# Shaping a minibinder for a Sutcliffiella helix-turn-helix regulator

The target is a helix-turn-helix transcriptional regulator from Sutcliffiella.

Target sequence: MPIKGFTCNLRLMFAEEKMKSPNFTQGKFAKRIGLSTTALSALVTERSLPSFEVAYSIAKELNRPIERIWVKFDDRVEVKESDRV

Starting binder: MASTITDIFEKLINAFNALGSDKGVKAVQEFKESFKENGTLGDFDFNDLAAAAIKALKKLGDDEAEEIREKLNEAFWELFAEINKAYRKKKKKK

Predicted structure:
Amino acid sequence: MPIKGFTCNLRLMFAEEKMKSPNFTQGKFAKRIGLSTTALSALVTERSLPSFEVAYSIAKELNRPIERIWVKFDDRVEVKESDRV
Amino acid sequence: MASTITDIFEKLINAFNALGSDKGVKAVQEFKESFKENGTLGDFDFNDLAAAAIKALKKLGDDEAEEIREKLNEAFWELFAEINKAYRKKKKKK
């Protein structure tokens, strides 16, 4: 169940990072931004929502806008995401 | 009890004022005016706003910063929810 109605796209984004660099792991990513692997796993599995500071650190490291990583669940229908180019 | 977008902007302005961040205050004020005029959030860069808040928080001691950080965190996530609504209603393709 999404926290505050947000879903998290980190699983997809980490898969994209691993395609670019086979040595990428979620654990190495956590280390780079100073987050425990347990804390990052909780974000990826949607068990917690980060502080804005942690969200910024993740977004900056991924070079993605925060609002593309945590997307508000639409209580009407579905969430649609337009790709960037 | 849901906050209106105007209430969210006021929370952010008050928090940036407490931080002593003129840059943050101006950014939120410009965003607020764009929303009033156009009914959209426009090209507001939330990463830049978050960065400004983080930079200003580093100037404070941990105890003083913690209270402001909690208010900022609440306001940021409320704003992210509002911007996601705008993205889902009508979005540019590509």
């Amino acid at each position: 169940m999404p926290i505050k109605g947000f879903t998290c796209n980190l699983r997809l984004m980490f898969a994209e990072e691993k395609m670019k660099s086979p040595n990428f792991t979620q654990g190495k990513f956590a280390k780079r931004i100073g987050l425990s692997t347990t804390a990052l796993s909780a974000l990826v599995t949607e068990r917690s929502l980060p502080s804005f500071e942690v969200a910024y650190s993740i977004a900056k490291e991924l070079n993605r806008p925060i609002e593309r990583i945590w997307v508000k669940f639409d209580d009407r229908v579905e969430v649609k995401e337009s790709d960037r180019v | 009890m849901a906050s209106t977008i105007t209430d969210i902007f006021e929370k952010l302005i008050n928090a940036f004022n407490a931080l002593g961040s003129d840059k943050g205050v101006k950014a939120v004020q410009e965003f607020k005016e764009s929303f009033k005029e156009n009914g959209t959030l426009g090209d507001f860069d939330f990463n830049d706003l978050a960065a400004a808040a983080i930079k200003a928080l580093k100037k404070l001691g941990d105890d003083e910063a913690e209270e402001i950080r909690e208010k900022l965190n609440e306001a940021f996530w409320e704003l992210f929810a509002e911007i996601n609504k705008a993205y889902r209603k009508k979005k540019k393709k590509k």

Every structure here is a prediction, and every verdict on binding is inferred from those structures without any measurement.

## 1. What does R69T+L72N+K91R do to the starting binder?

It is predicted to be severely damaging, and the starting design remains the baseline. In that design, binder R69 forms a salt bridge with target E53 and binder L72 rests against target F52, while K91 has no lasting partner. The candidate cannot be placed reliably on the target. Removing a charge pair and a hydrophobic contact together is a plausible cause.

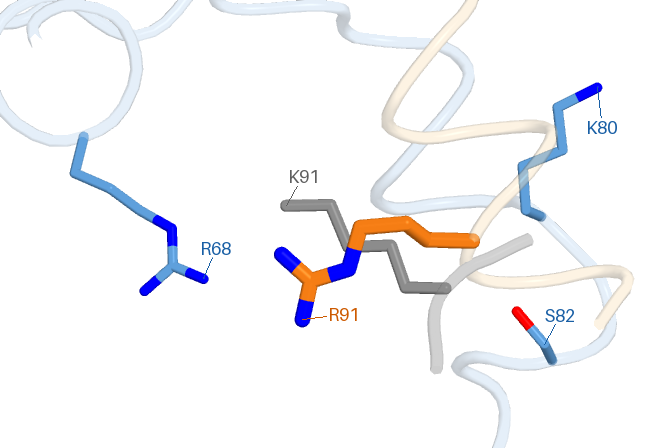
Binder mutation K91R with target R68, K80 and S82; close-ups show the old side chain in gray, the new in orange and target residues in blue. In every panel, a dashed line is a polar contact in that particular model; only those that persist from model to model count as bonds in the text.

## 2. How does G20E+N84Q compare?

The candidate ranks about level with the baseline and is not kept. Binder loop position 20 stays clear of the target. On helix 4, the longer Q84 preserves asparagine's contacts with target V71 and K72, including the hydrogen bond to K72's backbone, and adds one to the backbone of target W70. That addition brings no evident gain here.

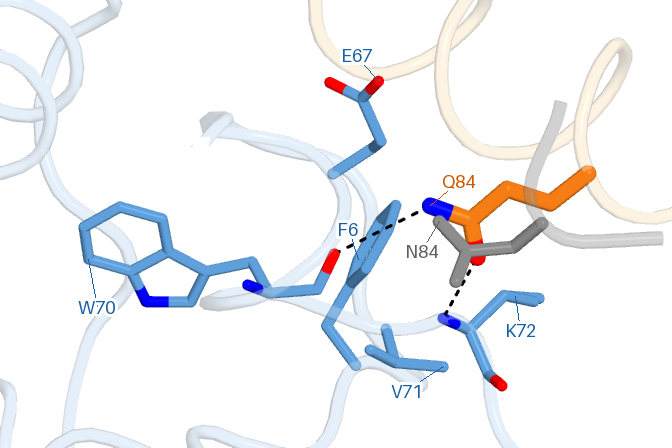
Binder mutation N84Q with target F6, E67, W70, V71 and K72.

## 3. Does A51K+I83V+K94Q make a difference?

These mutations are predicted to be tolerated, with no real benefit, so the baseline stands. On binder helix 3, K51 lies against target Y56 as alanine did, probably using the hydrocarbon stretch of its side chain. Binder positions 83 and 94 make no regular target contact before or after.

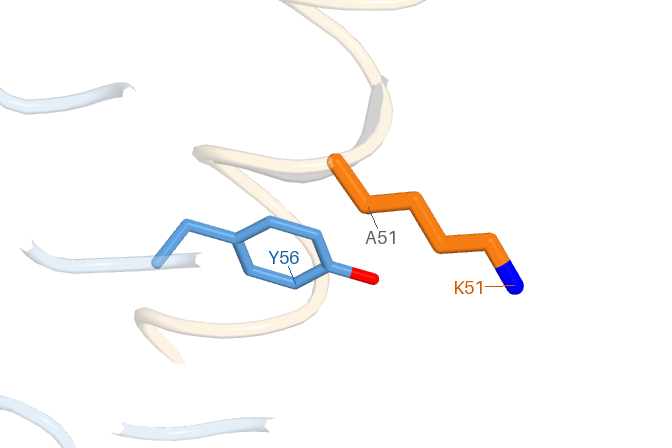
Binder mutation A51K with target Y56.

## 4. What happens with L72A+K92I+K94I?

The set is expected to reduce affinity and is dropped. Binder A72 still touches target F52, but a methyl group offers the ring less surface than leucine does. That may explain the loss, although the new isoleucines at the binder's tail, neither engaging the target, could also contribute.

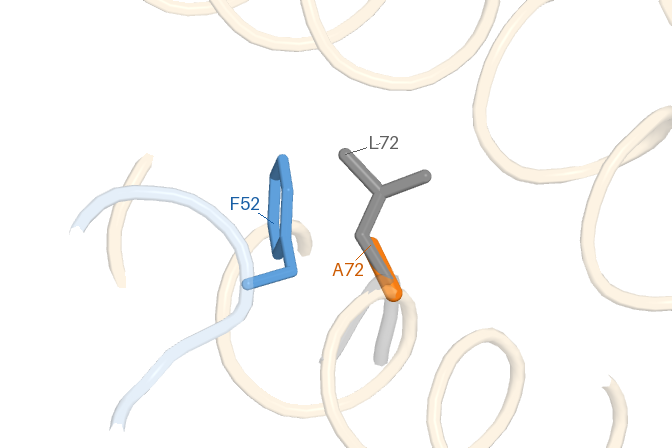
Binder mutation L72A with target F52.

## 5. Where does K36L+F80L+K92A land?

It ranks higher and becomes the baseline. Of the mutated binder positions, only 80, on helix 4, meets the target. Phenylalanine touched target F6 and I66; leucine touches F6 and E67, while binder N47 picks up I66. A smaller hydrophobic side chain may let the helices settle more comfortably, though the credit belongs to the whole set.

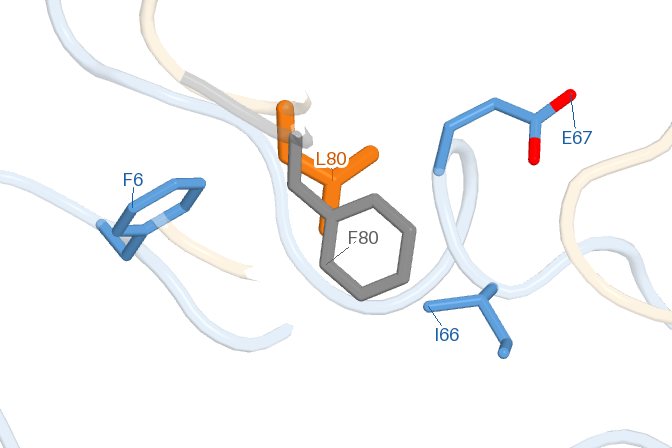
Binder mutation F80L with target F6, I66 and E67.

## 6. Would A51Q+L72R help or hurt?

The pair is expected to hurt badly and is discarded. Binder R72 stays against target F52 and gains a salt bridge with target E53, but Q51 loses hold of target Y56 and the whole binder shifts. Binder A50 also leaves Y56, and binder N47 loses its contact with target I66 and its hydrogen bond to target R64's backbone. The new charge pair apparently cannot compensate for a displaced helix 3.

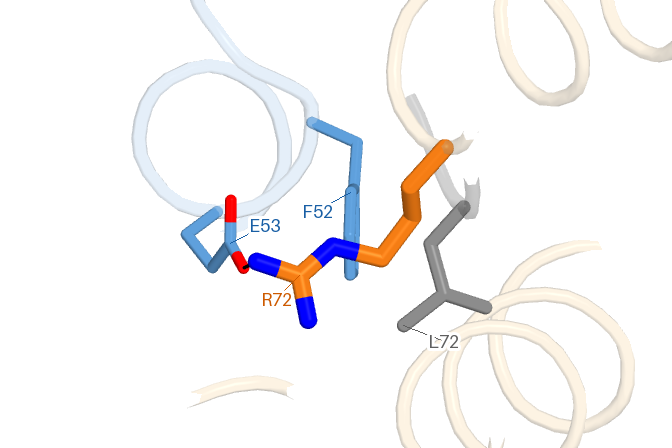
Binder mutation L72R with target F52 and E53.

## 7. How does E37K+N84Q fare?

The calculation favors it, and both mutations are carried forward. In the baseline, binder N84 only contacts target K72. Glutamine adds contact with target V71 and hydrogen bonds to the backbones of target E67, W70 and K72, suggesting that its extra reach suits this spot. Yet N84Q brought no gain alongside G20E, so the newer background or binder K37, which lies off the interface, may matter too.

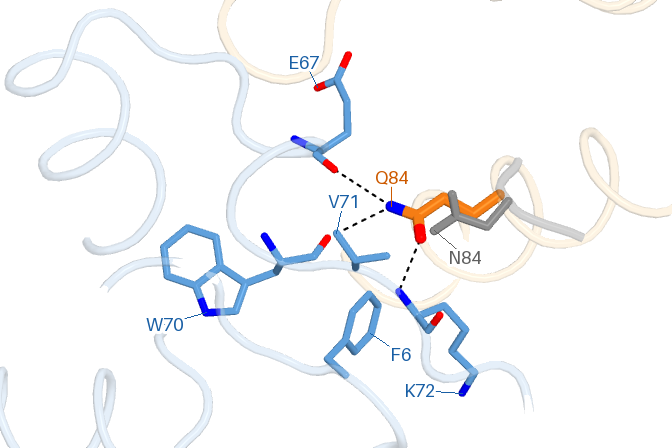
Binder mutation N84Q with target F6, E67, W70, V71 and K72.

## 8. What comes of A81S+K91H?

The predicted effect is neutral, leaving the baseline unchanged. Binder S81 keeps alanine's contacts with target F6 and K72 and adds a hydrogen bond to K72. Binder H91 gives up lysine's faint contact with target S82. A surface hydrogen bond competes with water, which may be why it earns so little.

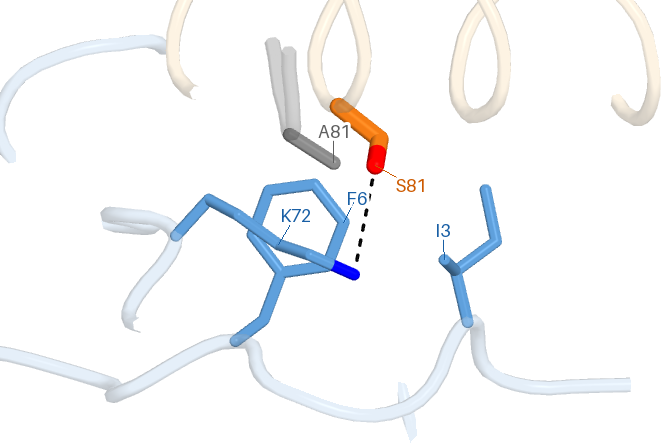
Binder mutation A81S with target I3, F6 and K72.

## 9. What is the effect of A53W+W77V+K91Y?

The calculation strongly disfavors this candidate, and it goes no further. No dependable binding arrangement emerges. In the baseline, binder W77 contacts target F6, L49, P50, A55 and W70 and hydrogen-bonds to P50's backbone; valine lacks both the breadth and the ring NH for that role. Tryptophan at binder position 53 may also crowd target F52, where alanine fitted. Binder position 91 was only peripheral.

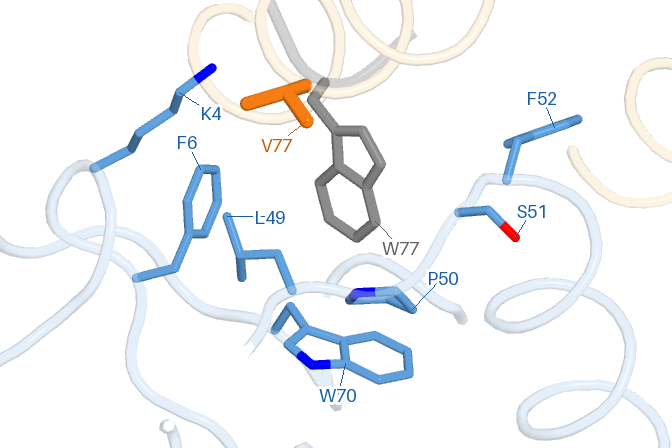
Binder mutation W77V with target K4, F6, L49, P50, S51, F52 and W70.

## 10. And L72N+Q84Y?

This pair ranks far lower and is set aside. Binder N72 still meets target F52, but presents a polar amide to an aromatic ring. Binder Y84 gains contact with target F73 and keeps the hydrogen bond to target E67's backbone, while losing those to target W70 and K72. Either change could be costly.

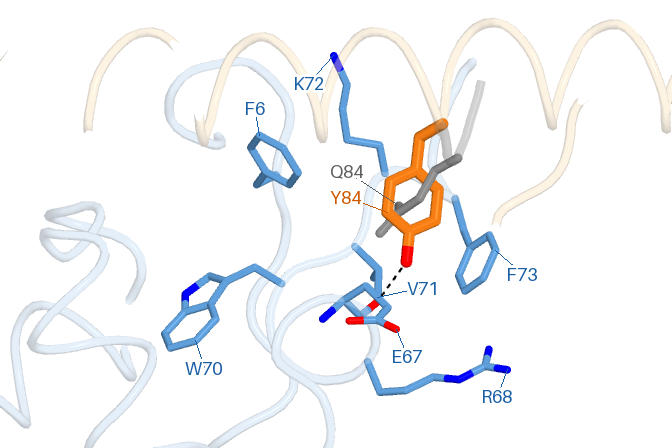
Binder mutation Q84Y with target F6, E67, R68, W70, V71, K72 and F73.

## 11. What do A53N+L57D do on helix 3?

They are expected to reduce affinity sharply, so neither is kept. Binder A53 and L57 both lay against target F52. Now N53 only grazes target E53, D57 has no stable partner, and binder N47 loses its hydrogen bond to target R64's backbone. Polar groups probably make a poor lining for the ring, and target E53 may repel the aspartate.

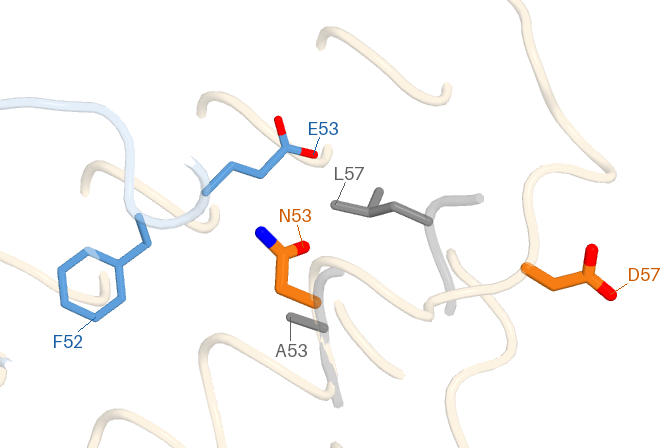
Binder mutations A53N and L57D with target F52 and E53.

## 12. How does A51G+R69L+F76Y rank?

Far lower than the baseline, which stays. Binder G51 scarcely reaches target Y56, and binder N47 loses that ring too. Binder L69 trades the salt bridge with target E53 for contact with target F52, while binder Y76 keeps F52 but loses target I66. Glycine can also loosen a helix, so there are several possible causes.

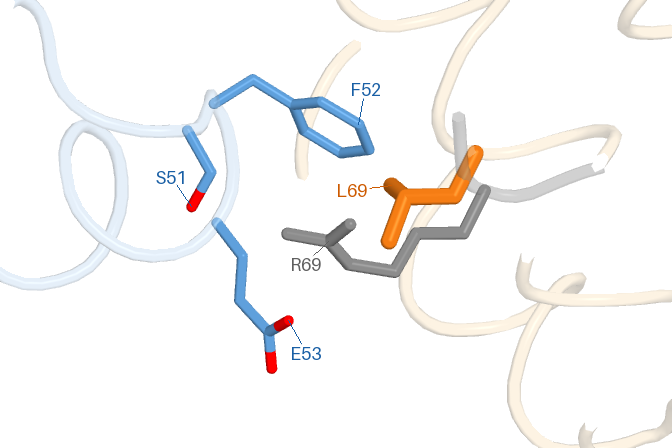
Binder mutation R69L with target S51, F52 and E53.

## 13. What should we expect from A51K+L60K+A81G?

The combination is predicted to be advantageous and becomes the baseline. Binder K51 maintains contact with target Y56, K60 stays off the interface, and G81 only brushes target F6 and K72, which alanine contacted more fully. Binder I54 gains target F52 as binder L72 loses it. These contacts do not clearly explain the gain.

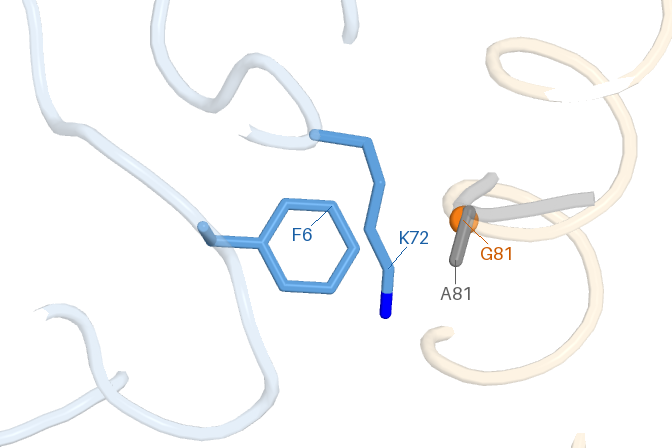
Binder mutation A81G with target F6 and K72.

## 14. How does the baseline respond to F46L+F76L+L80F?

The change is predicted to be highly damaging and is not adopted. Binder F80 touches target F52 and I66 as well as F6 and E67. However, binder L46 loses target E67, and binder L76 keeps F52 but loses I66. Binder N47 also loses its hydrogen bonds to the backbones of target R64 and I66. Redistributing the aromatic bulk may unseat the start of helix 3.

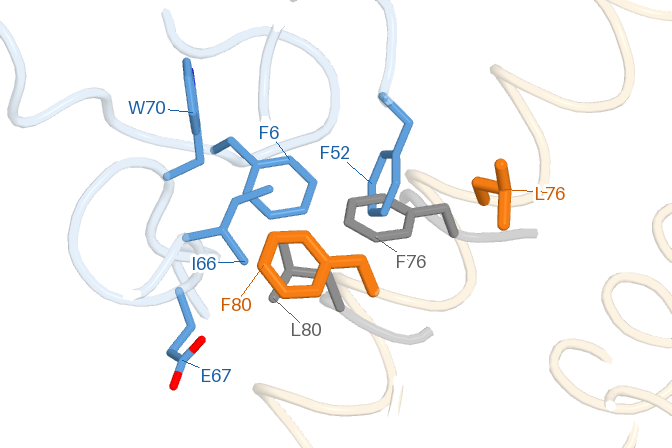
Binder mutations L80F and F76L with target F6, F52, I66, E67 and W70.

## 15. What about A50Y+K51L?

The pair is expected to enhance affinity and is carried forward. Binder A50 touched only target Y56, whereas tyrosine spans target F52, Y56 and I66. Binder L51 takes over lysine's place against Y56. Broader coverage of this hydrophobic patch plausibly outweighs the losses, which include binder Q84's hydrogen bond to target E67's backbone.

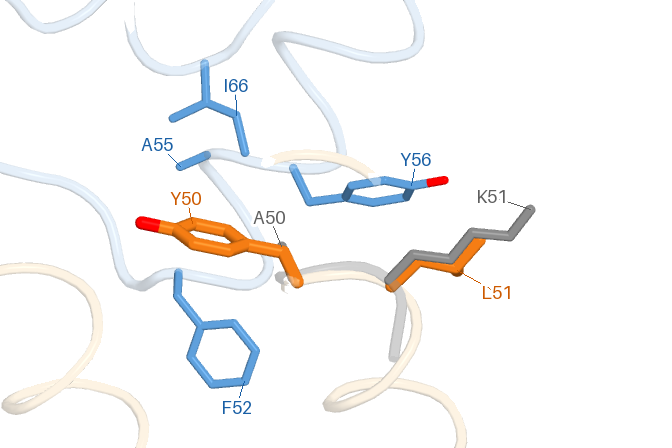
Binder mutations A50Y and K51L with target F52, A55, Y56 and I66.

## 16. Does L51K+G61P change the ranking?

Yes, it ranks lower, and the baseline holds. Binder K51 still contacts target Y56, while binder R88 loses target D74. Lysine was acceptable here earlier, but leucine may be the better partner for the ring. Alternatively, proline may strain the binder loop at position 61, which makes no lasting target contact.

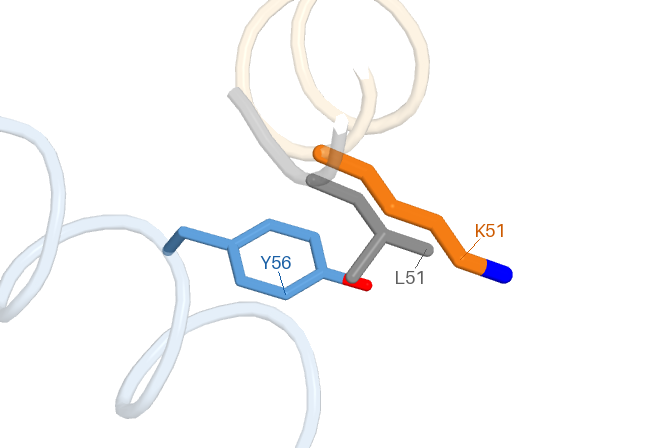
Binder mutation L51K with target Y56.

## 17. How is R69Q+L80I judged?

It is heavily disfavored by the calculation and left behind. Binder Q69 touches target F52 and hydrogen-bonds to target E53, but cannot form arginine's salt bridge. Binder I80 meets the same target residues as leucine: F6, I66 and E67. The lost charge is the more visible explanation, though isoleucine's different branching could also fit poorly.

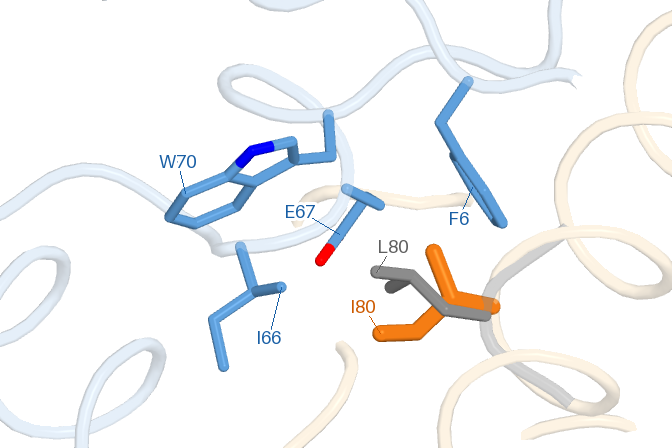
Binder mutation L80I with target F6, I66, E67 and W70, the old binder laid onto the new pose.

## 18. What follows from F44S+Y50M+Q84Y?

These mutations are expected to hurt considerably and are not retained. Binder F44, in the loop before helix 3, covered target N63, R64 and P65; serine loses them all. Binder M50 keeps tyrosine's partners. Binder Y84 again reaches target F73 and the backbone of target E67, but sacrifices the hydrogen bonds to target W70 and K72. Both flanks of the interface appear to suffer.

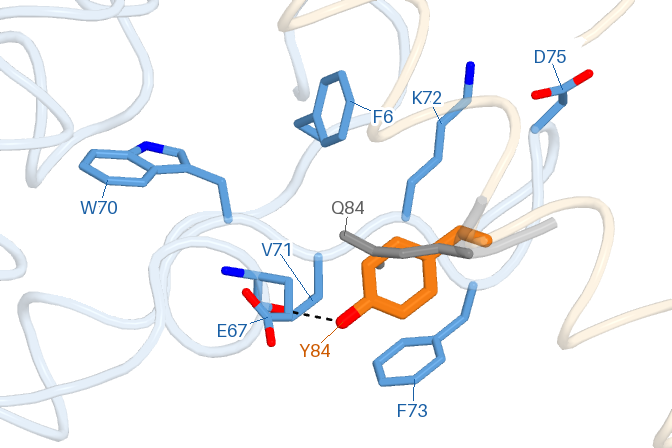
Binder mutation Q84Y with target F6, E67, W70, V71, K72, F73 and D75.

## 19. Where does Y50L+W77I stand?

It ranks much lower, so the baseline is unchanged. Binder L50 still contacts target F52, Y56 and I66. Binder I77, however, only skims target K4 and F6, abandoning target L49, P50 and W70 along with the hydrogen bond to P50's backbone. Losing tryptophan is the likelier cause, since isoleucine is too small to fill its place.

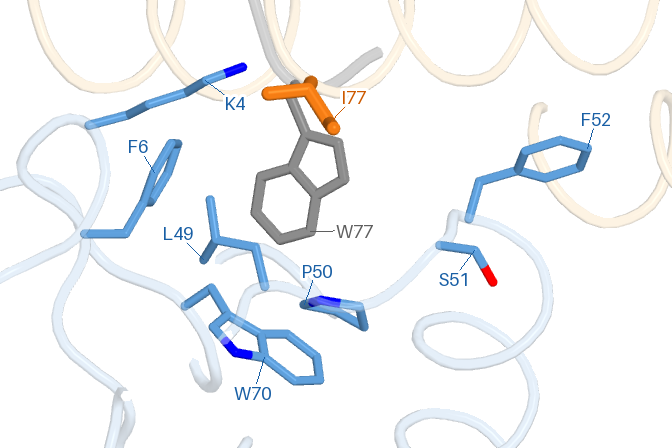
Binder mutation W77I with target K4, F6, L49, P50, S51, F52 and W70.

## What does this target want from a binder?

The best design is candidate 15, which ranks far higher than the start and has a confidently predicted interface. It carries K36L+E37K+A50Y+A51L+L60K+F80L+A81G+N84Q+K92A.

Final binder: MASTITDIFEKLINAFNALGSDKGVKAVQEFKESFLKNGTLGDFDFNDLYLAAIKALKKKGDDEAEEIREKLNEAFWELLGEIQKAYRKKKAKK

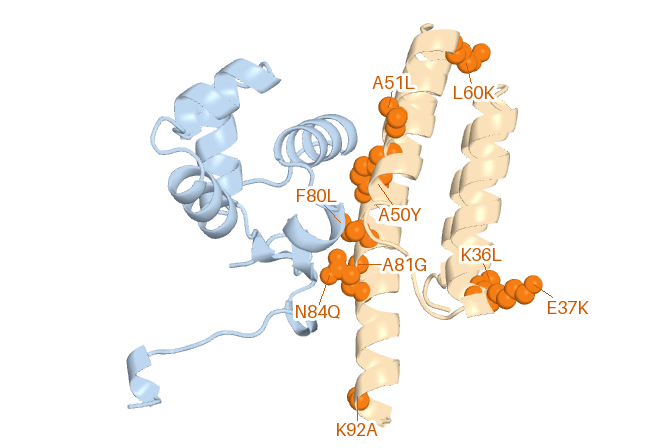
The final complex, with the target pale blue, the binder pale orange and side chains that differ from the start as orange spheres.

Because the mutations came in groups, preferences at single positions remain inferences. The predictions favor a hydrophobic face over target F52, Y56 and I66. On the binder, that means tyrosine at 50, leucine at 51, a small alanine at 53, and nonpolar I54, L57 and F76. Further along helix 4, they favor binder W77 among target F6, L49, P50 and W70, with leucine beside it at 80 and a small residue at 81.

Around this core, the calculation favors polar groups that reach specific partners: binder N47 for the backbone of target R64 and I66, binder Q84 for the backbone of target W70 and K72, and binder R69 for the charge of target E53. Aromatic binder residues F44 and F46 cover the target's stretch from N63 to E67.

The predictions disfavor candidates that shrink binder W77, remove the charge at 69, put tyrosine at 84, or place polar residues at 53, 57 or 72 beside target F52. A new hydrogen bond or salt bridge is not enough to raise the ranking, especially when existing contacts are lost to make it.